# Reading a two-helix binder against a thioesterase domain

## The target and its site

The target is a thioesterase domain-containing protein from Orbaceae, and the sequence used here may be only one domain of it. Thioesterases are enzymes that cleave thioester bonds.

Target sequence: MLKAKPTIFLFPFAGGNSSSYSVISNQLSCTYTVVATELPGRGSLSRYKPLEDIDSLVDYLFNTVIKPKITDEKYFLYGHSMGGLIAYLLAYKISATSIQLPKHIIISGKSHPSCKTKSPLANLDSDIFWQEITKMGGTPNNLLLHQQLKDYFEPILRQDFKLIEKYNFIKPQKRLKVPMTIMYGEQDNMSLESIYRWQEENEEKINFIGMRGSHFFIFENVKRVTDYLISIA

The binder was a minibinder of 72 residues whose contacts came almost entirely from two helices.

Starting binder sequence: MKKRTIEELDKLMKSAKEMKEEAVERYDEYRENSDDDDDPEEAFAEFLNAQFFKALIDNLEDLREEVEEEEE

The site mixed several kinds of surface. The target offered aromatic and greasy side chains (V23, L143, L149, Y152, F153, F219), a run of small polar residues (S18, S19, S20, S22, G43, S44), and a few charged ones, notably E38, R42 and R47. In the starting model, helix 1 of the binder lay along H146, Q148, L149 and Y152, while helix 2 ran past V23, P140, F153 and the G43–S44 loop.

Structures and outcomes alike were computed by a prediction model, not measured, and real binding may differ.

Each candidate below changed the parent sequence, meaning the best design so far. For each one, try to guess the outcome from the replacement and the old contacts before reading on.

## The H146 and F153 surfaces

The first candidate was S15M/E18Y/F52S. In the parent sequence, S15 on helix 1 hydrogen-bonded to the target's H146 and also touched L149. E18, one turn further along, lay against H146 as well. F52 on helix 2 packed against the target's N17 and F153. Bearing the S15M/E18Y/F52S substitutions, the binder was predicted to bind the target far less strongly, so the parent sequence stayed as it was. The model no longer placed the binder with confidence, which leaves no new contacts to interpret. Swapping a large aromatic for a small polar serine at F52 may have contributed, but three replacements came together and none can be singled out.

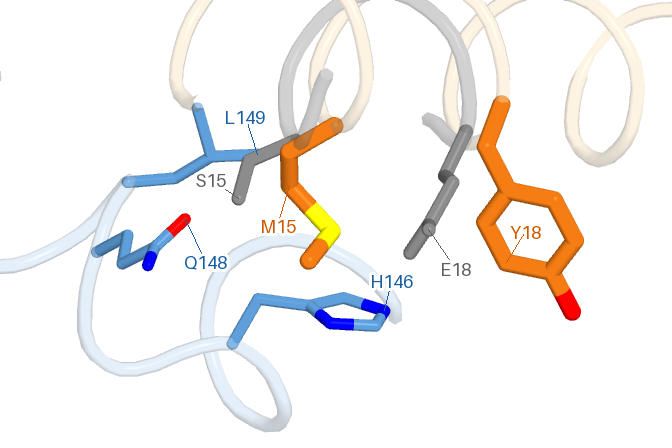
Close-up of S15M and E18Y, old side chains gray and new ones orange, with the target's H146, Q148 and L149 in blue. Here and below, any dashes link polar atoms that lie close in one sampled model; some don't hold up in repeat predictions, and the text doesn't count them.

The next candidate was R26P/N49H/F52L. R26, late in helix 1, made only slight contact with the target's N141 and N142. N49 on helix 2 rested on P140, and F52 again sat against N17 and F153. The R26P/N49H/F52L variant probably bound much less strongly, and it was not carried forward. Once more the model gave no reliable placement. Proline tends to break helices, so R26P could have disturbed helix 1 itself, though the other two replacements remain equally open to blame.

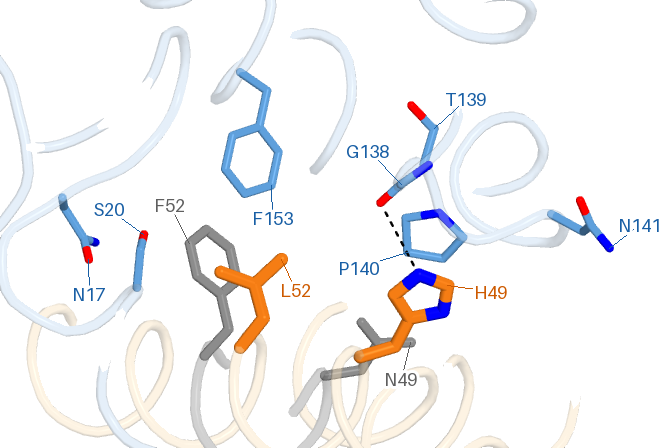
Close-up of F52L and N49H with the target's N17, S20, G138, T139, P140, N141 and F153.

## The R47 corner and the middle of both helices

A single replacement followed, E66V. E66 sits near the end of helix 2, where its negative charge formed a salt bridge with the target's R47. E66V vs. the parent sequence: far stronger, by prediction, and it became the new parent. V66 now packed against the target's S44, and the whole binder shifted in its modelled pose. M1 reached S46, F44 reached E220 and L48 reached F216, while E18 lost H146, M19 lost L143 and L48 lost V23. Giving up a salt bridge for a small greasy side chain would not usually promise so large a gain, and the listed contacts do not fully explain it.

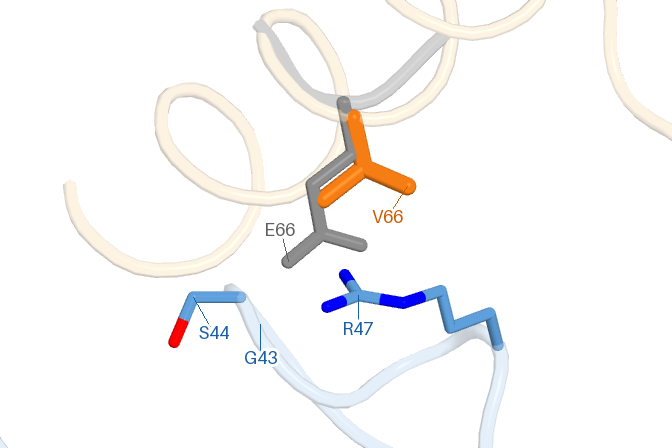
Close-up of E66V, the old binder laid onto the new pose, with the target's G43, S44 and R47.

The next candidate was M19S/N59T. M19 on helix 1 packed against the target's N142, H146 and L149. N59 on helix 2 lay against N17 and G43, with its side chain hydrogen-bonding to E38 and to the backbone of G43. The thing to know about M19S/N59T is that it was predicted to weaken the interaction with the target greatly, and the parent sequence was kept. S19 hydrogen-bonded to H146 but lost the packing. T59 hydrogen-bonded to N17 and still touched G43, but its bonds to E38 and the G43 backbone were gone. Serine is much smaller than methionine, so lost greasy contact in helix 1 is a plausible factor; the pair was not separated.

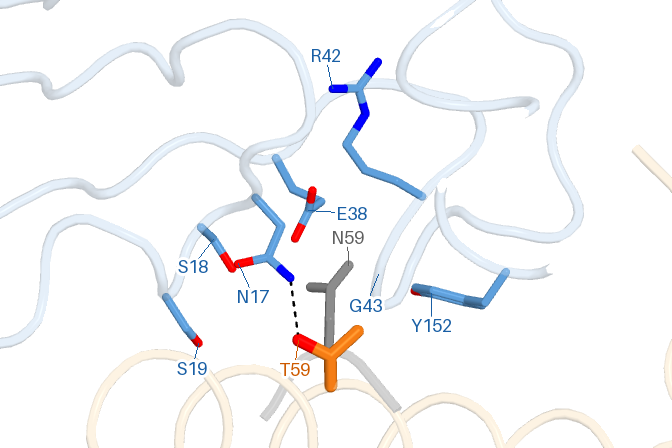
Close-up of N59T with the target's N17, S18, S19, E38, R42, G43 and Y152.

Then came L12F/A55G. L12 on helix 1 packed against the target's Q148, L149 and Y152. A55 on helix 2 sat on S19 and S20, and its backbone hydrogen-bonded to N17. Carrying L12F/A55G, the binder was probably a much weaker binder than the parent sequence, which again remained in place. The model did not settle on a trustworthy pose. Glycine makes a helix more flexible than alanine does, which may have hurt helix 2, but the bulkier F12 could equally have been the problem.

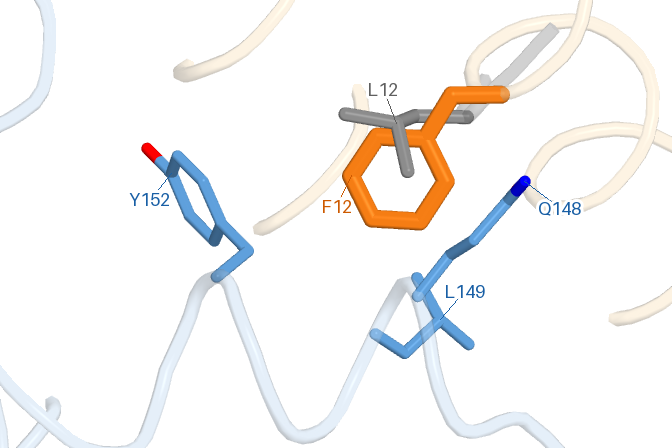
Close-up of L12F with the target's Q148, L149 and Y152.

## The N-terminal loop and the start of helix 2

The next candidate was R4Y/F44L. R4, in the loop before helix 1, packed against the target's Y152. F44, early in helix 2, lay on F219 and E220. Record — substitution set R4Y/F44L; predicted standing against the parent sequence: outperforms it, by a plain margin. Both replacements were carried forward. Y4 kept its contact with Y152, while L44 retained only a marginal one with E220. Elsewhere F53 gained L143 and N59 gained a hydrogen bond to Y152, whereas M1 lost S46, L48 lost F216 and F52 lost T139. An aromatic residue beside Y152 is a reasonable match, but the effect of R4Y was never isolated from that of F44L.

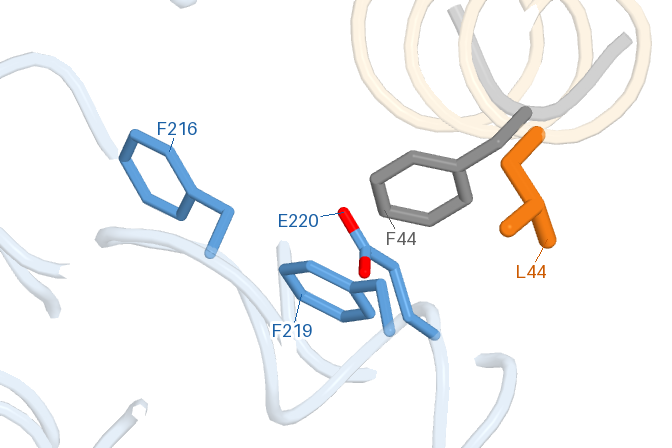
Close-up of F44L with the target's F216, F219 and E220.

F47W/K54R came next. F47 on helix 2 packed against the target's F219, and K54, two turns on, only grazed S22. Bearing the F47W/K54R substitutions, the binder was predicted to bind the target with essentially unchanged strength, and the parent sequence stood. W47 packed against V23 and hydrogen-bonded to the backbone of F219. R54 hydrogen-bonded to S22 and to the backbone of S19. The added hydrogen bonds bought no predicted gain. Tryptophan is still a large aromatic, which may be why the exchange was tolerated.

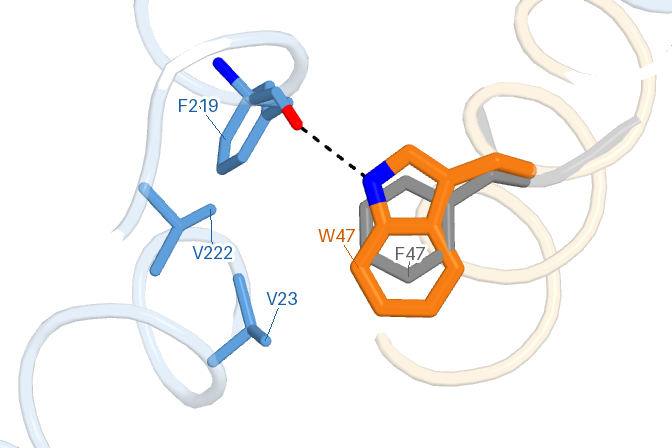
Close-up of F47W with the target's V23, F219 and V222.

L44M/F47L tested the same stretch again. L44 had its faint contact with E220, and F47 its packing against F219. The L44M/F47L variant probably bound about as strongly, and it was not adopted. M44 packed against E220, while L47 held no lasting contact with the target. The better contact at 44 may have offset the loss at 47, or neither may count for much; the contacts cannot decide.

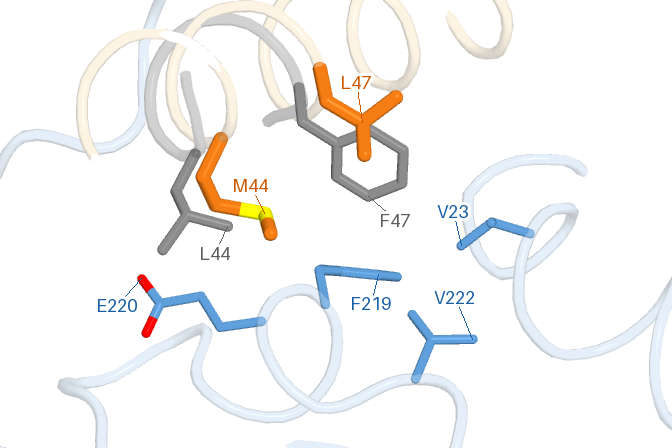
Close-up of L44M and F47L with the target's V23, F219, E220 and V222.

## The Y152 face and the serine edge

The next candidate was F53W/L60M/L63H, all on helix 2. F53 packed against the target's P140, N142 and L143, while L60 and L63 both lay on Y152. F53W/L60M/L63H vs. the parent sequence: stronger, by prediction, and plainly so. The set became the new parent. W53 packed against P140, L143 and L149, M60 stayed on Y152, and H63 touched S46 and Y152 while also hydrogen-bonding to Y152. M1 gained P155, L9 gained Y152 and A16 gained L149, while N59 lost its hydrogen bond to Y152. The larger aromatic surface of W53 probably suits its greasy neighbors, but credit must be shared among the three.

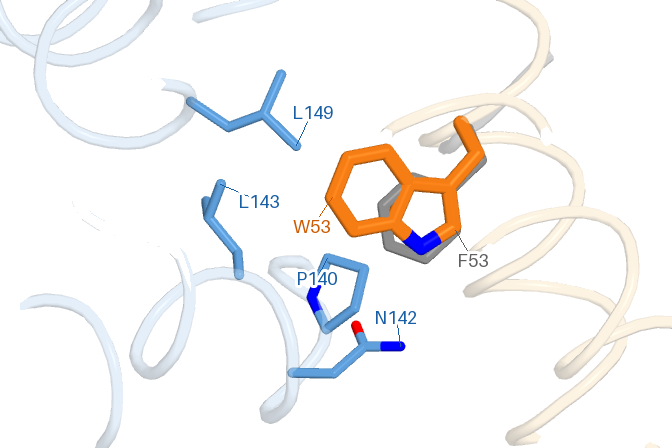
Close-up of F53W with the target's P140, N142, L143 and L149.

N59M was tried alone. N59 packed against the target's N17 and R42, and hydrogen-bonded to E38 and to the backbone of G43. The thing to know about N59M is that it was predicted to leave the interaction with the target about as it was, so N59 was retained. M59 kept N17 and R42 and added I156, but had no hydrogen bonds to offer. Greasy packing seems to have made up for the lost polar contacts.

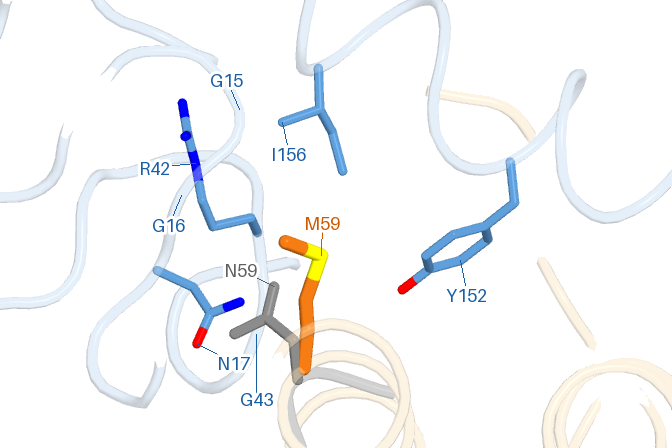
Close-up of N59M with the target's G15, G16, N17, R42, G43, Y152 and I156.

K54H was also a single replacement. K54 sat at the edge of the site, in slight contact with the target's S19 and S22. Carrying K54H, the binder was probably little different from the parent sequence, which was left alone. H54 hydrogen-bonded to S22. One polar side chain had replaced another where contact was light to begin with, so a small effect is unsurprising.

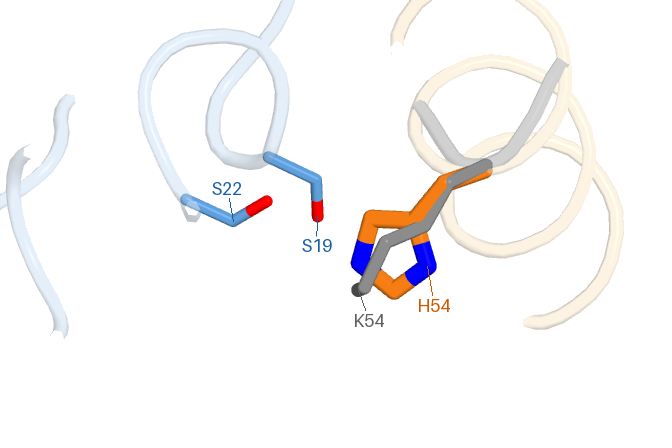
Close-up of K54H with the target's S19 and S22.

## The chain start, the E38 side and the core of helix 2

The next candidate was M1F/M19L/D62K. M1 packed against the target's P155, and M19 against N142 and H146. D62 on helix 2 touched G43 and S44, with its negative charge uncomfortably near that of E38. Record — substitution set M1F/M19L/D62K; predicted standing against the parent sequence: matches it, near enough, and nothing was carried over. F1 moved to P50, L19 kept H146 only, and K62 kept G43 and S44 while hydrogen-bonding to S18. N59 gained Y152, but S15 lost H146 and A16 lost L149. Gains and losses may simply have balanced.

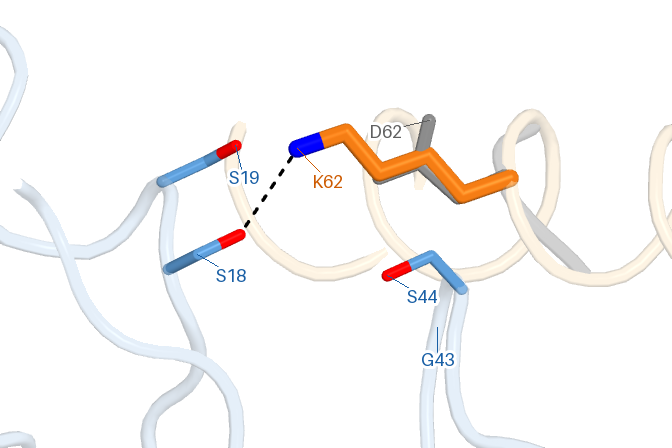
Close-up of D62K with the target's S18, S19, G43 and S44.

L48I/F52Y/M60N followed. L48 packed against the target's F219, F52 against P140, L143 and F153, and M60 against Y152. Bearing the L48I/F52Y/M60N substitutions, the binder was predicted to bind the target far less strongly, and the parent sequence was kept. I48 stayed on F219, Y52 touched T139 and P140 but lost L143 and F153, and N60 had little hold on Y152. M1 also lost P155, and S15 lost H146. Polar groups replacing greasy ones at 52 and 60 probably fit this surface poorly, though the share of each is unknown.

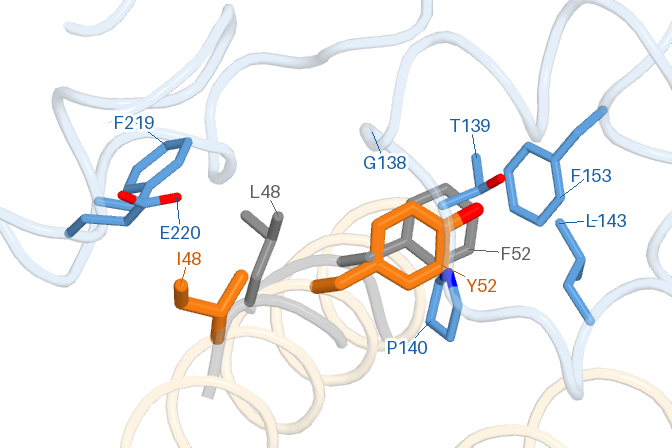
Close-up of F52Y and L48I with the target's G138, T139, P140, L143, F153, F219 and E220.

D62K was then tried alone, with D62 again touching G43 and S44 near the like-charged E38. The D62K variant probably bound about as strongly, and it was set aside. K62 stayed on G43 and S44. N59 gained a hydrogen bond to Y152 but lost its contact with N17 and its bond to E38. Removing a charge clash looks attractive on paper, yet those changes nearby may have cancelled any benefit.

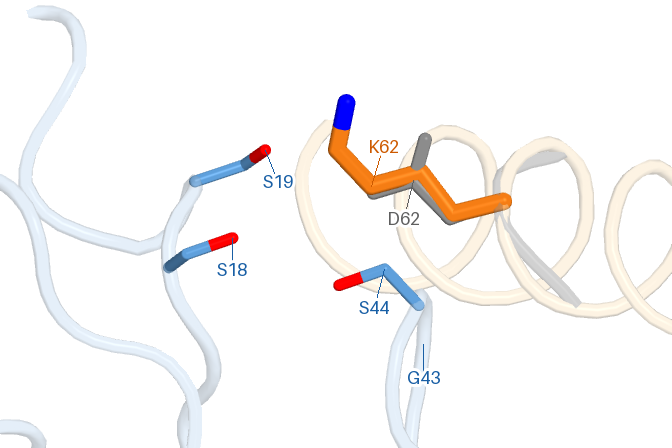
Close-up of D62K on its own, with the target's S18, S19, G43 and S44.

M1F/D62K paired that replacement with a change at the chain start, where M1 packed against P155; D62 was placed as before. M1F/D62K vs. the parent sequence: equivalent, by prediction, so the parent sequence stood. F1 touched P50 and P155, and K62 hydrogen-bonded to S18 while keeping G43 and S44. N59 gained Y152 but lost N17, E38 and R42, another apparent trade.

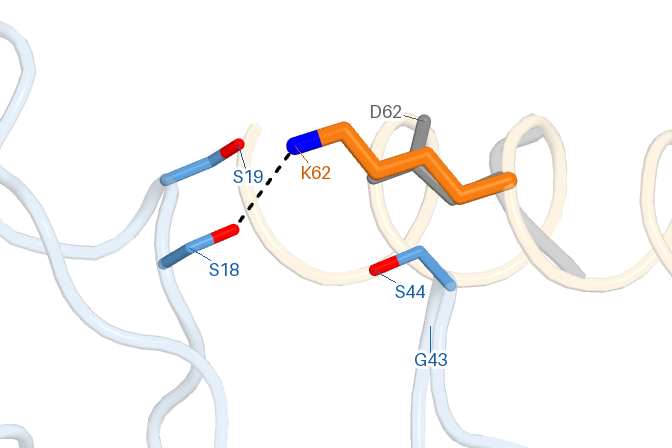
Close-up of D62K in the M1F/D62K pair, with the target's S18, S19, G43 and S44.

## The best design

The overall best was the parent sequence that carried R4Y, F44L, F53W, L60M, L63H and E66V. It was predicted to bind far more strongly than the starting design, with a confidently modelled interface.

Final binder sequence: MKKYTIEELDKLMKSAKEMKEEAVERYDEYRENSDDDDDPEEALAEFLNAQFWKALIDNMEDHREVVEEEEE

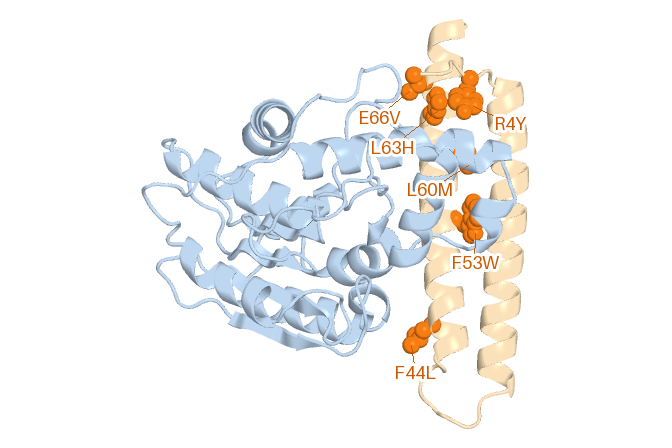
The whole final complex, target pale blue and binder pale orange, with the side chains that differ from the start shown as orange spheres.

## What this target wants from a binder

The predictions favor a greasy, partly aromatic core. On helix 2, F52 and W53 cover the target's P140 and L143, with F52 also reaching F153 and W53 reaching L149. Every set that replaced F52, whether with serine, leucine or tyrosine, was predicted to be far worse. That argues for keeping phenylalanine, although other replacements were always present.

Y152 is the hub shared by both helices and the first loop. Y4, L9, L12, L56, M60 and H63 all meet it, so aromatic and greasy side chains are favored there, with room for a histidine that can also hydrogen-bond. Asparagine at 60 appeared only in a poor set. At 19, leucine was tolerated within a set, while serine appeared in a poor one, which hints that greasy bulk matters.

Near R47, the clearest single lesson is valine at 66, the one replacement tested alone that brought a large predicted gain. Charge is still supplied nearby, since E69 and E70 form salt bridges with R47 in the final model.

Other positions look forgiving. Changes at 1, 47, 54 and 62 left predicted strength about level, as did methionine at 59, so added hydrogen bonds or a corrected charge at this rim should not be counted on to help.

The predictions advise against proline within helix 1, glycine at 55, and disturbing S15 or L12 without good cause. Each of those warnings comes from a combined set, so each is a caution rather than a rule.